Nanobody design against an ABM domain-containing protein from Novosphingobium

Target, the ABM domain-containing protein: MAIGGLVRLVPKPGAEAELLERVRDIVEDVRGEPGNVVAYVLRDDANPDDVLMFELFADDAAIAAHRAAPHSHEKGPKIAALLAKPMESQFVETRESLG

Starting nanobody, numbered sequentially along the chain: QVQLQESGGGLVQAGGSLRLSCTVSGRTISDDIYGWFRQAAGKGREFVAAMDVLFQSVYHTDSVKGRFTISKDSAKNTMYLQMNSLKPEDTAVYYCAHKTLPVGARTPKGYDNWGQGTQVTVSS

Predicted starting complex, target first:
């Protein structure tokens, strides 16, 4: 059963384009993690300047590796600095088996 | 060896405000998940809010959204719960809790370490 999150990032006024660029950049790193199942950058039609991320990982060990990864520590704070408020997260898991 | 100590509870009139503190020892708060739960008399522990400190992301239950704010002070190694517009139904013992992974952050069973709780009483 894959586990992950749906995350909303609300940019500071004027930071919209830079936020999207930095989120796209870190998501490429996340997709390279062995335990990553999927990682998407999404647009909210109702709030088009917001950035949504959807990520799934194979298991708890994959999430632990993701949190320990250099890109999480190096790029995460730079993304956080562009936000008008803390990221809002919803933890999710698949109802389907992965295999 | 993570230890959590809540403070800031007390008696307050409806409409009032309180700020709860959770001082953490044995671990720097930089990387983990910290949650606030509450337990009203005769009920189970209910999720209130949590922060994934590594990513500075927050989770909260709908009934407190817009009224309660979770925050941190890394220099004091302390998590906070600012409670505004308090209602009598917010009366409960409030607990701070800690875990290392976001799995189950809204569920008491998923947390490894707990404080002893602080009483919040909201009078009508």
């Amino acid at each position: 059963m894959a586990i992950g999150g749906l995350v909303r990032l609300v940019p500071k006024p004027g930071a919209e384009a830079e936020l999207l660029e930095r989120v796209r950049d870190i998501v490429e790193d996340v997709r390279g993690e062995p335990g990553n199942v999927v990682a998407y950058v999404l647009r909210d039609d109702a709030n088009p300047d917001d950035v949504l991320m959807f990520e799934l990982f194979a298991d708890d060990a994959a999430i632990a590796a993701h949190r320990a990864a250099p890109h999480s520590h190096e790029k995460g704070p730079k993304i956080a600095a562009l936000l008008a408020k803390p990221m809002e997260s919803q933890f999710v898991e698949t109802r389907e088996s992965l295999g | 060896q993570v230890q959590l100590q809540e403070s800031g509870g007390g008696l307050v009139q409806a409409g009032g405000s309180l700020r709860l503190s959770c001082t953490v020892s044995g671990r720097t708060i930089s990387d983990d998940i910290y949650g606030w739960f509450r337990q009203a008399a005769g009920k189970g522990r209910e999720f209130v809010a949590a922060m994934d400190v590594l990513f500075q992301s927050v989770y909260h239950t709908d009934s407190v959204k817009g009224r309660f704010t979770i925050s941190k002070d890394s220099a004091k190694n302390t998590m906070y719960l600012q409670m505004n517009s308090l209602k009598p139904e917010d009366t409960a013992v409030y607990y701070c809790a800690h875990k290392t992974l976001p799995v189950g952050a809204r569920t008491p069973k998923g947390y490894d370490n707990w404080g002893q709780g602080t009483q919040v009483t909201v009078s009508s």

All structures and binding outcomes here were predicted by computation, and none was measured.

The first candidate carried D31F, L54E, V103L and R106Y, and came out behind the starting design in the prediction. Binder D31 had made a backbone hydrogen bond to target R67, and L54 had rested against that arginine. V103 had lain against target F91, while R106 grazed target S89. The mutant could not be placed reliably, so its new contacts were unknown.

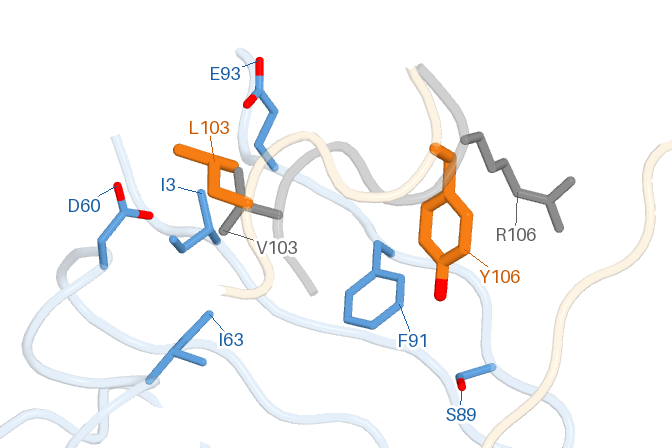
V103L and R106Y near target S89 and F91, with old side chains gray, new ones orange and target residues blue. The close-ups each come from a single predicted structure, whose polar contacts are dashed; the text counts only contacts that most of the models share.

S57M, V58T and A105W together also fell behind. Binder S57 had touched target M87 and hydrogen-bonded to target S89, and V58 had paired its backbone with both strand residues. A105 had no steady partner. No dependable pose emerged to explain the loss.

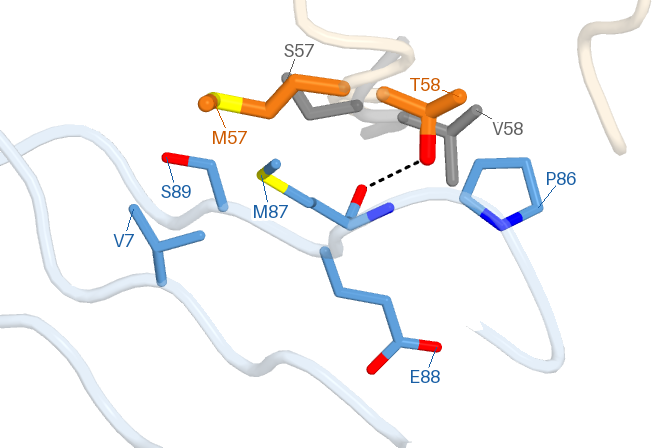
V58T and S57M beside target V7 and P86 to S89.

The prediction put Q56V, Y59S and P102Q behind the incumbent, still the starting design. Binder Q56 had only brushed the target, but Y59 had leaned on target S89, and P102 on target I63, R67 and F91. Losing those rings may have cost packing, though the mutant's placement was uncertain.

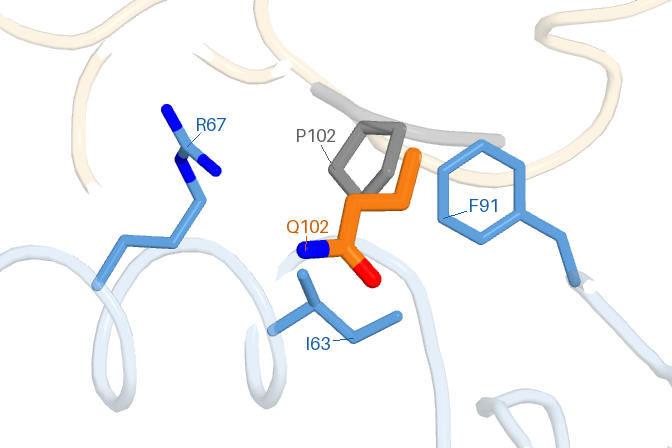
P102Q among target I63, R67 and F91.

Q56L with P102E came out behind. It made a marginal binder contact hydrophobic and put a charge where proline had met target I63, R67 and F91. Without a trustworthy pose, neither mutation could be blamed.

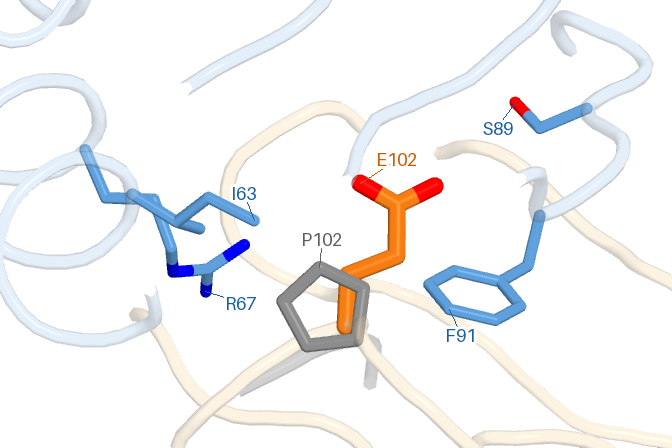
P102E near target I63, R67, S89 and F91.

D31E, F55W and Y59F came out about level and were not kept. Binder E31 retained the backbone bond to target R67 and also reached target H73. The larger W55 kept target S72 but traded H66 and R67 for I26, G76 and M87. Binder F59 still lay against target S89, suggesting that this contact did not need the tyrosine hydroxyl.

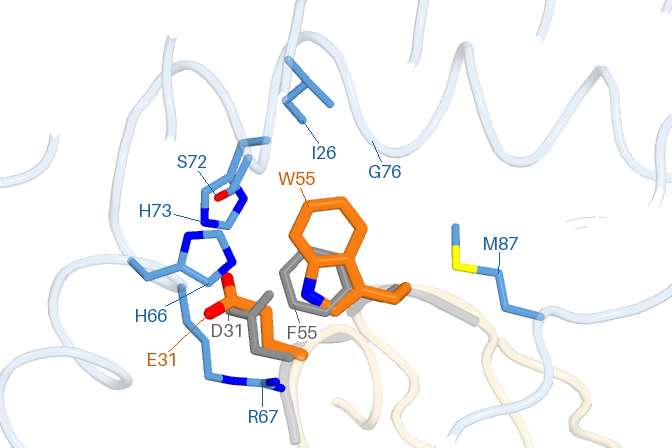
F55W and D31E with target I26, R67, S72, H73 and M87.

A candidate with L54A, S57W, L101R and G104W landed far behind. Binder L54 and L101 had supplied nonpolar contacts to target R67 and A64, while the small S57 and G104 lay near target M87 and F91, respectively. Two tryptophans may have crowded that strand, but there was no reliable pose to confirm it.

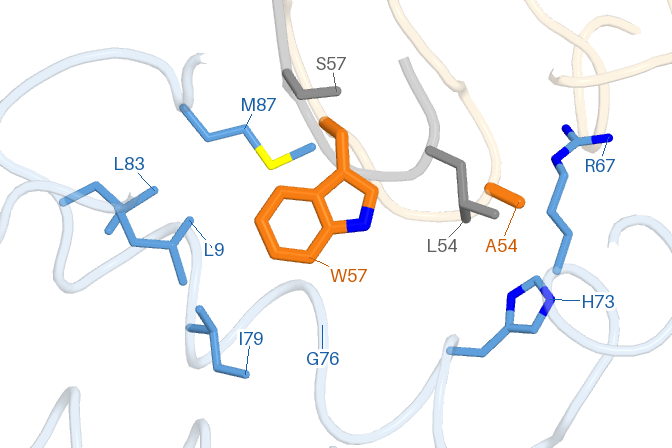
S57W and L54A near target R67, H73 and M87.

D31K, F55Y, S57Y and L101T trailed the incumbent in the prediction. The original binder residues had touched target A64, H66, R67, S72, M87 and S89. Lysine near target R67 could have been repelled, although the new arrangement remained unresolved.

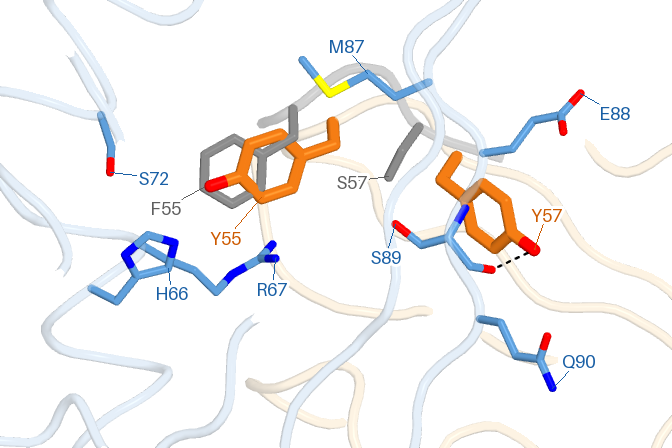
F55Y and S57Y with target H66, R67, S72 and M87 to Q90.

With D52E, S57I, V58Y and P102Y, the design came out far behind. Binder D52 had formed a salt bridge with target R67, and the other three had lined the target between P86 and F91. Every replacement was larger, so crowding was plausible, but the complex could not be modelled with confidence.

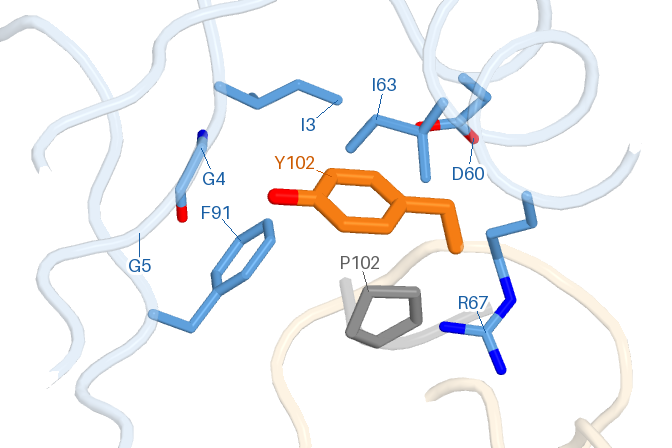
P102Y, laid onto the incumbent's pose, near target I63, R67 and F91.

L54F, S57G, Y59F and R106K came out behind. Glycine removed the binder hydroxyl that had bonded to target S89, and F54 added bulk where leucine had met target R67. The other two mutations, near target S89, were conservative. An uncertain pose left the cause open.

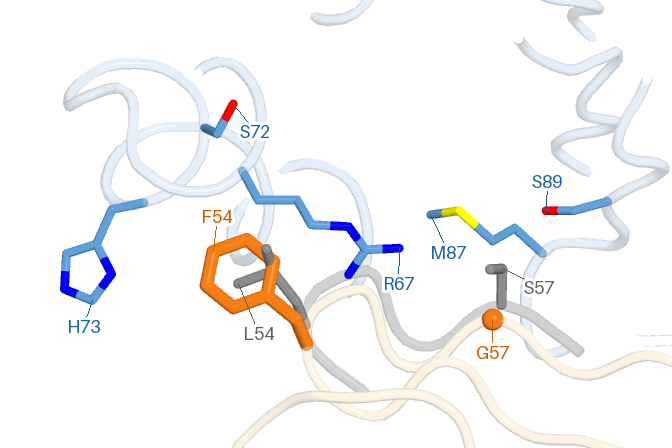
L54F and S57G near target R67, H73, M87 and S89.

The prediction also placed D32E, D52N, F55I and V58A behind. Binder D32 had only skimmed target R67, but D52N removed the charge that paired with it. F55I and V58A shrank side chains that had met target H66, R67, S72 and P86. Any of these could have mattered, and no firm pose distinguished them.

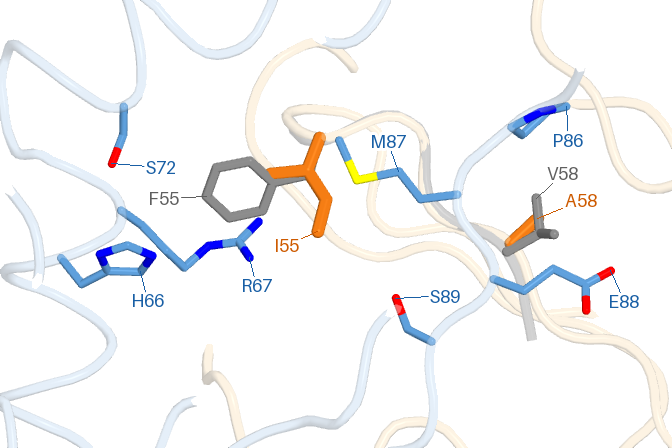
F55I and V58A, laid onto the incumbent's pose, with target H66, R67, S72 and P86 to S89.

D32G, S57M, P102E and A105W came out ahead and became the incumbent. Binder M57 gave up serine's hydrogen bond but spread its flexible, nonpolar side chain across target V7, M87 and S89. G32 still grazed target R67, while E102 and W105 had no steady partners. Elsewhere, binder H60 gained a hydrogen bond to target E88, R106 replaced V103 against target F91, and contacts with target H66 and A64 disappeared. Three of these mutations had appeared in losing candidates, so the benefit seemed to depend on the combination or on G32.

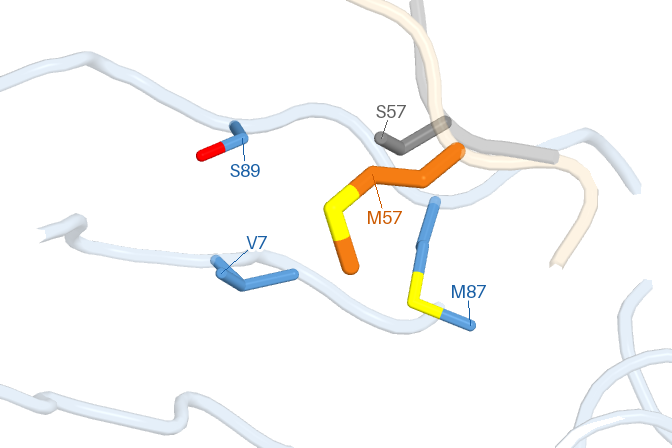
S57M against target V7, M87 and S89.

On that background, Q56L with V58T fell behind. Binder L56 kept glutamine's backbone pairing with target M87 and added packing against target P86. T58 gained hydrogen bonds to target E88 and the M87 backbone, and binder D31 formed a salt bridge with target R67. These apparent gains did not explain the result.

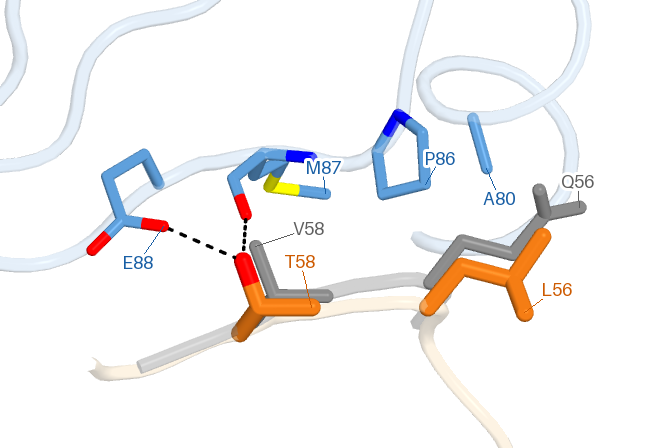
V58T and Q56L beside target A80, P86, M87 and E88.

V58T with P108S came out ahead in the prediction, and both were carried forward. Threonine, similar in shape to valine, preserved the contact with target P86 and the backbone pairing, while its hydroxyl allowed bonds to target E88 and the M87 backbone. Binder M51 also reached target P86. Binder position 108 had no steady contact before or after, making T58 the likelier contributor and casting suspicion on L56 in the previous candidate.

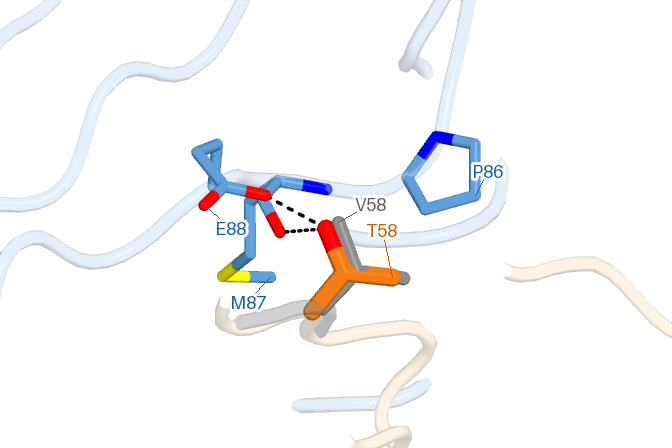
V58T beside target P86, M87 and E88.

Y59H, L101T and T107L moved the design ahead again and were retained. Binder Y59 had rested on target S89 and F91, whereas histidine's smaller, polar ring hydrogen-bonded to the S89 backbone and lay against target Q90. T101 made no steady contact, and L107 just brushed target S89. Binder E102 now formed a salt bridge with target R67, although F55 lost target H73 and P77, and K65 lost its bond to target Q90. The new polar contacts may have outweighed those losses.

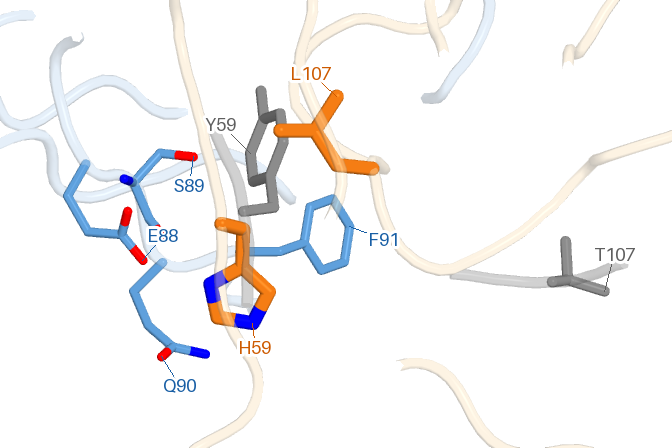
Y59H and T107L along target E88 to F91.

L54V, F55Y, Q56Y and G104H came out far behind. The shorter binder V54 lost target H73, and H104 lacked glycine's slight contact with target I63 and R67. Y55 added a bond to the target R67 backbone, and Y56 reached target A80 and P86. However, binder D31 lost its bond to that arginine, and I33 and E102 stopped packing against it, which may have cost more than the additions returned.

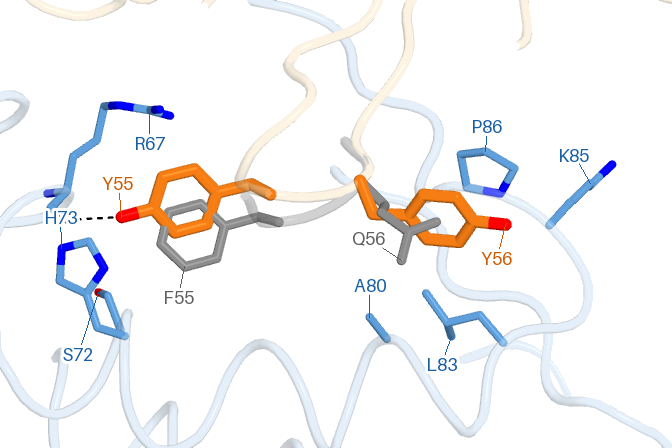
F55Y and Q56Y with target R67, S72, A80 and P86.

The prediction put Q56L with K109T far behind as well. Binder L56 again added target P86 while keeping its backbone pairing, and position 109 had no steady contact either way. Binder D31 and I33 lost their hold on target R67, and L54 lost target H73, though T101 and F55 picked up those respective partners. The losses shared with the previous candidate suggested a sensitive arrangement around the arginine.

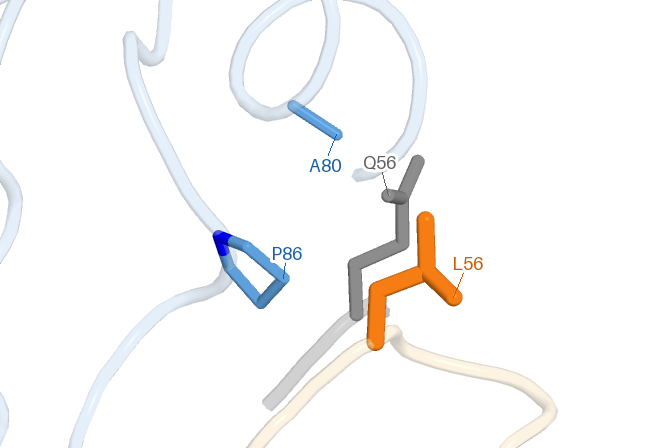
Q56L near target A80 and P86.

F55L, Q56Y, E102D and R106H finished roughly even with the incumbent, which stayed. Binder L55 kept target R67 but lost S72. The shorter D102 lost the salt bridge to target R67, H106 lost the one to target D60, and W105 lost target E55 and S89. Binder Y56 spread over target A80, L83 and P86, possibly compensating.

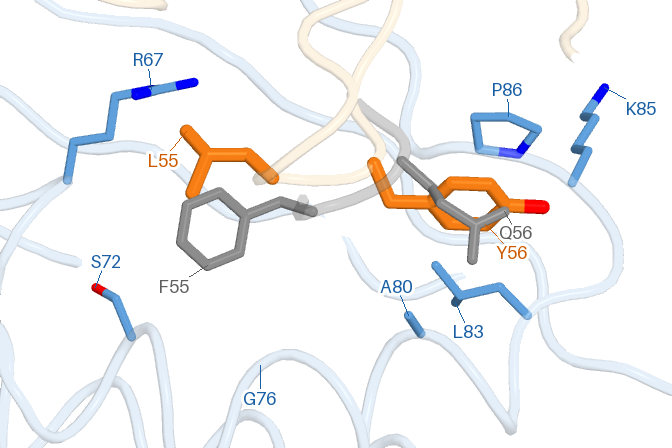
Q56Y and F55L with target R67, S72, A80, L83 and P86.

The best design carried D32G, S57M, V58T, Y59H, L101T, P102E, A105W, T107L and P108S, and came out far ahead of the start in the prediction, with a confidently modelled interface.

Its sequence: QVQLQESGGGLVQAGGSLRLSCTVSGRTISDGIYGWFRQAAGKGREFVAAMDVLFQMTHHTDSVKGRFTISKDSAKNTMYLQMNSLKPEDTAVYYCAHKTTEVGWRLSKGYDNWGQGTQVTVSS

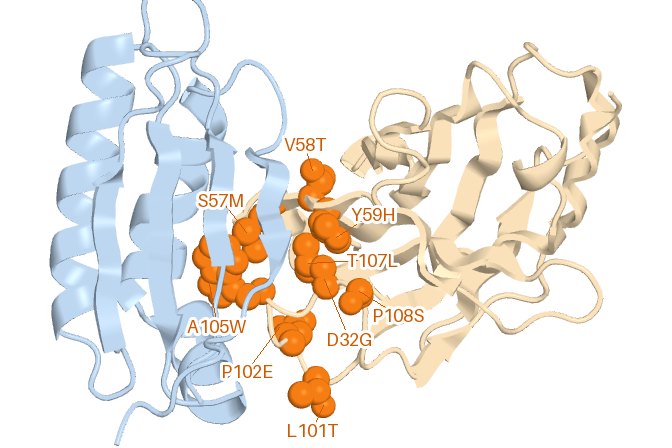
The final complex, with the target pale blue, the binder pale orange and mutated side chains as orange spheres.

The predictions favored a binder whose CDR2 paired backbone to backbone with target M87 and S89 through positions 56 and 58. Along that strand, they favored flexible, nonpolar M57 followed by the hydrogen-bonding T58, H59 and H60. Target R67 was best served by acidic D52 and E102, a backbone bond from D31 and packing from I33 and F55, with L54 against target H73. In CDR3, the large aromatic W105 ultimately covered a target patch including V7, F57, I63 and F91, while V103 met target I63 and positively charged R106 paired with target D60.

The predictions disfavored every candidate that carried L56, replaced D52 or L54, or placed an aromatic residue at binder position 57. Because mutations were always made in groups, these preferences applied to combinations and remained inferences for any single position.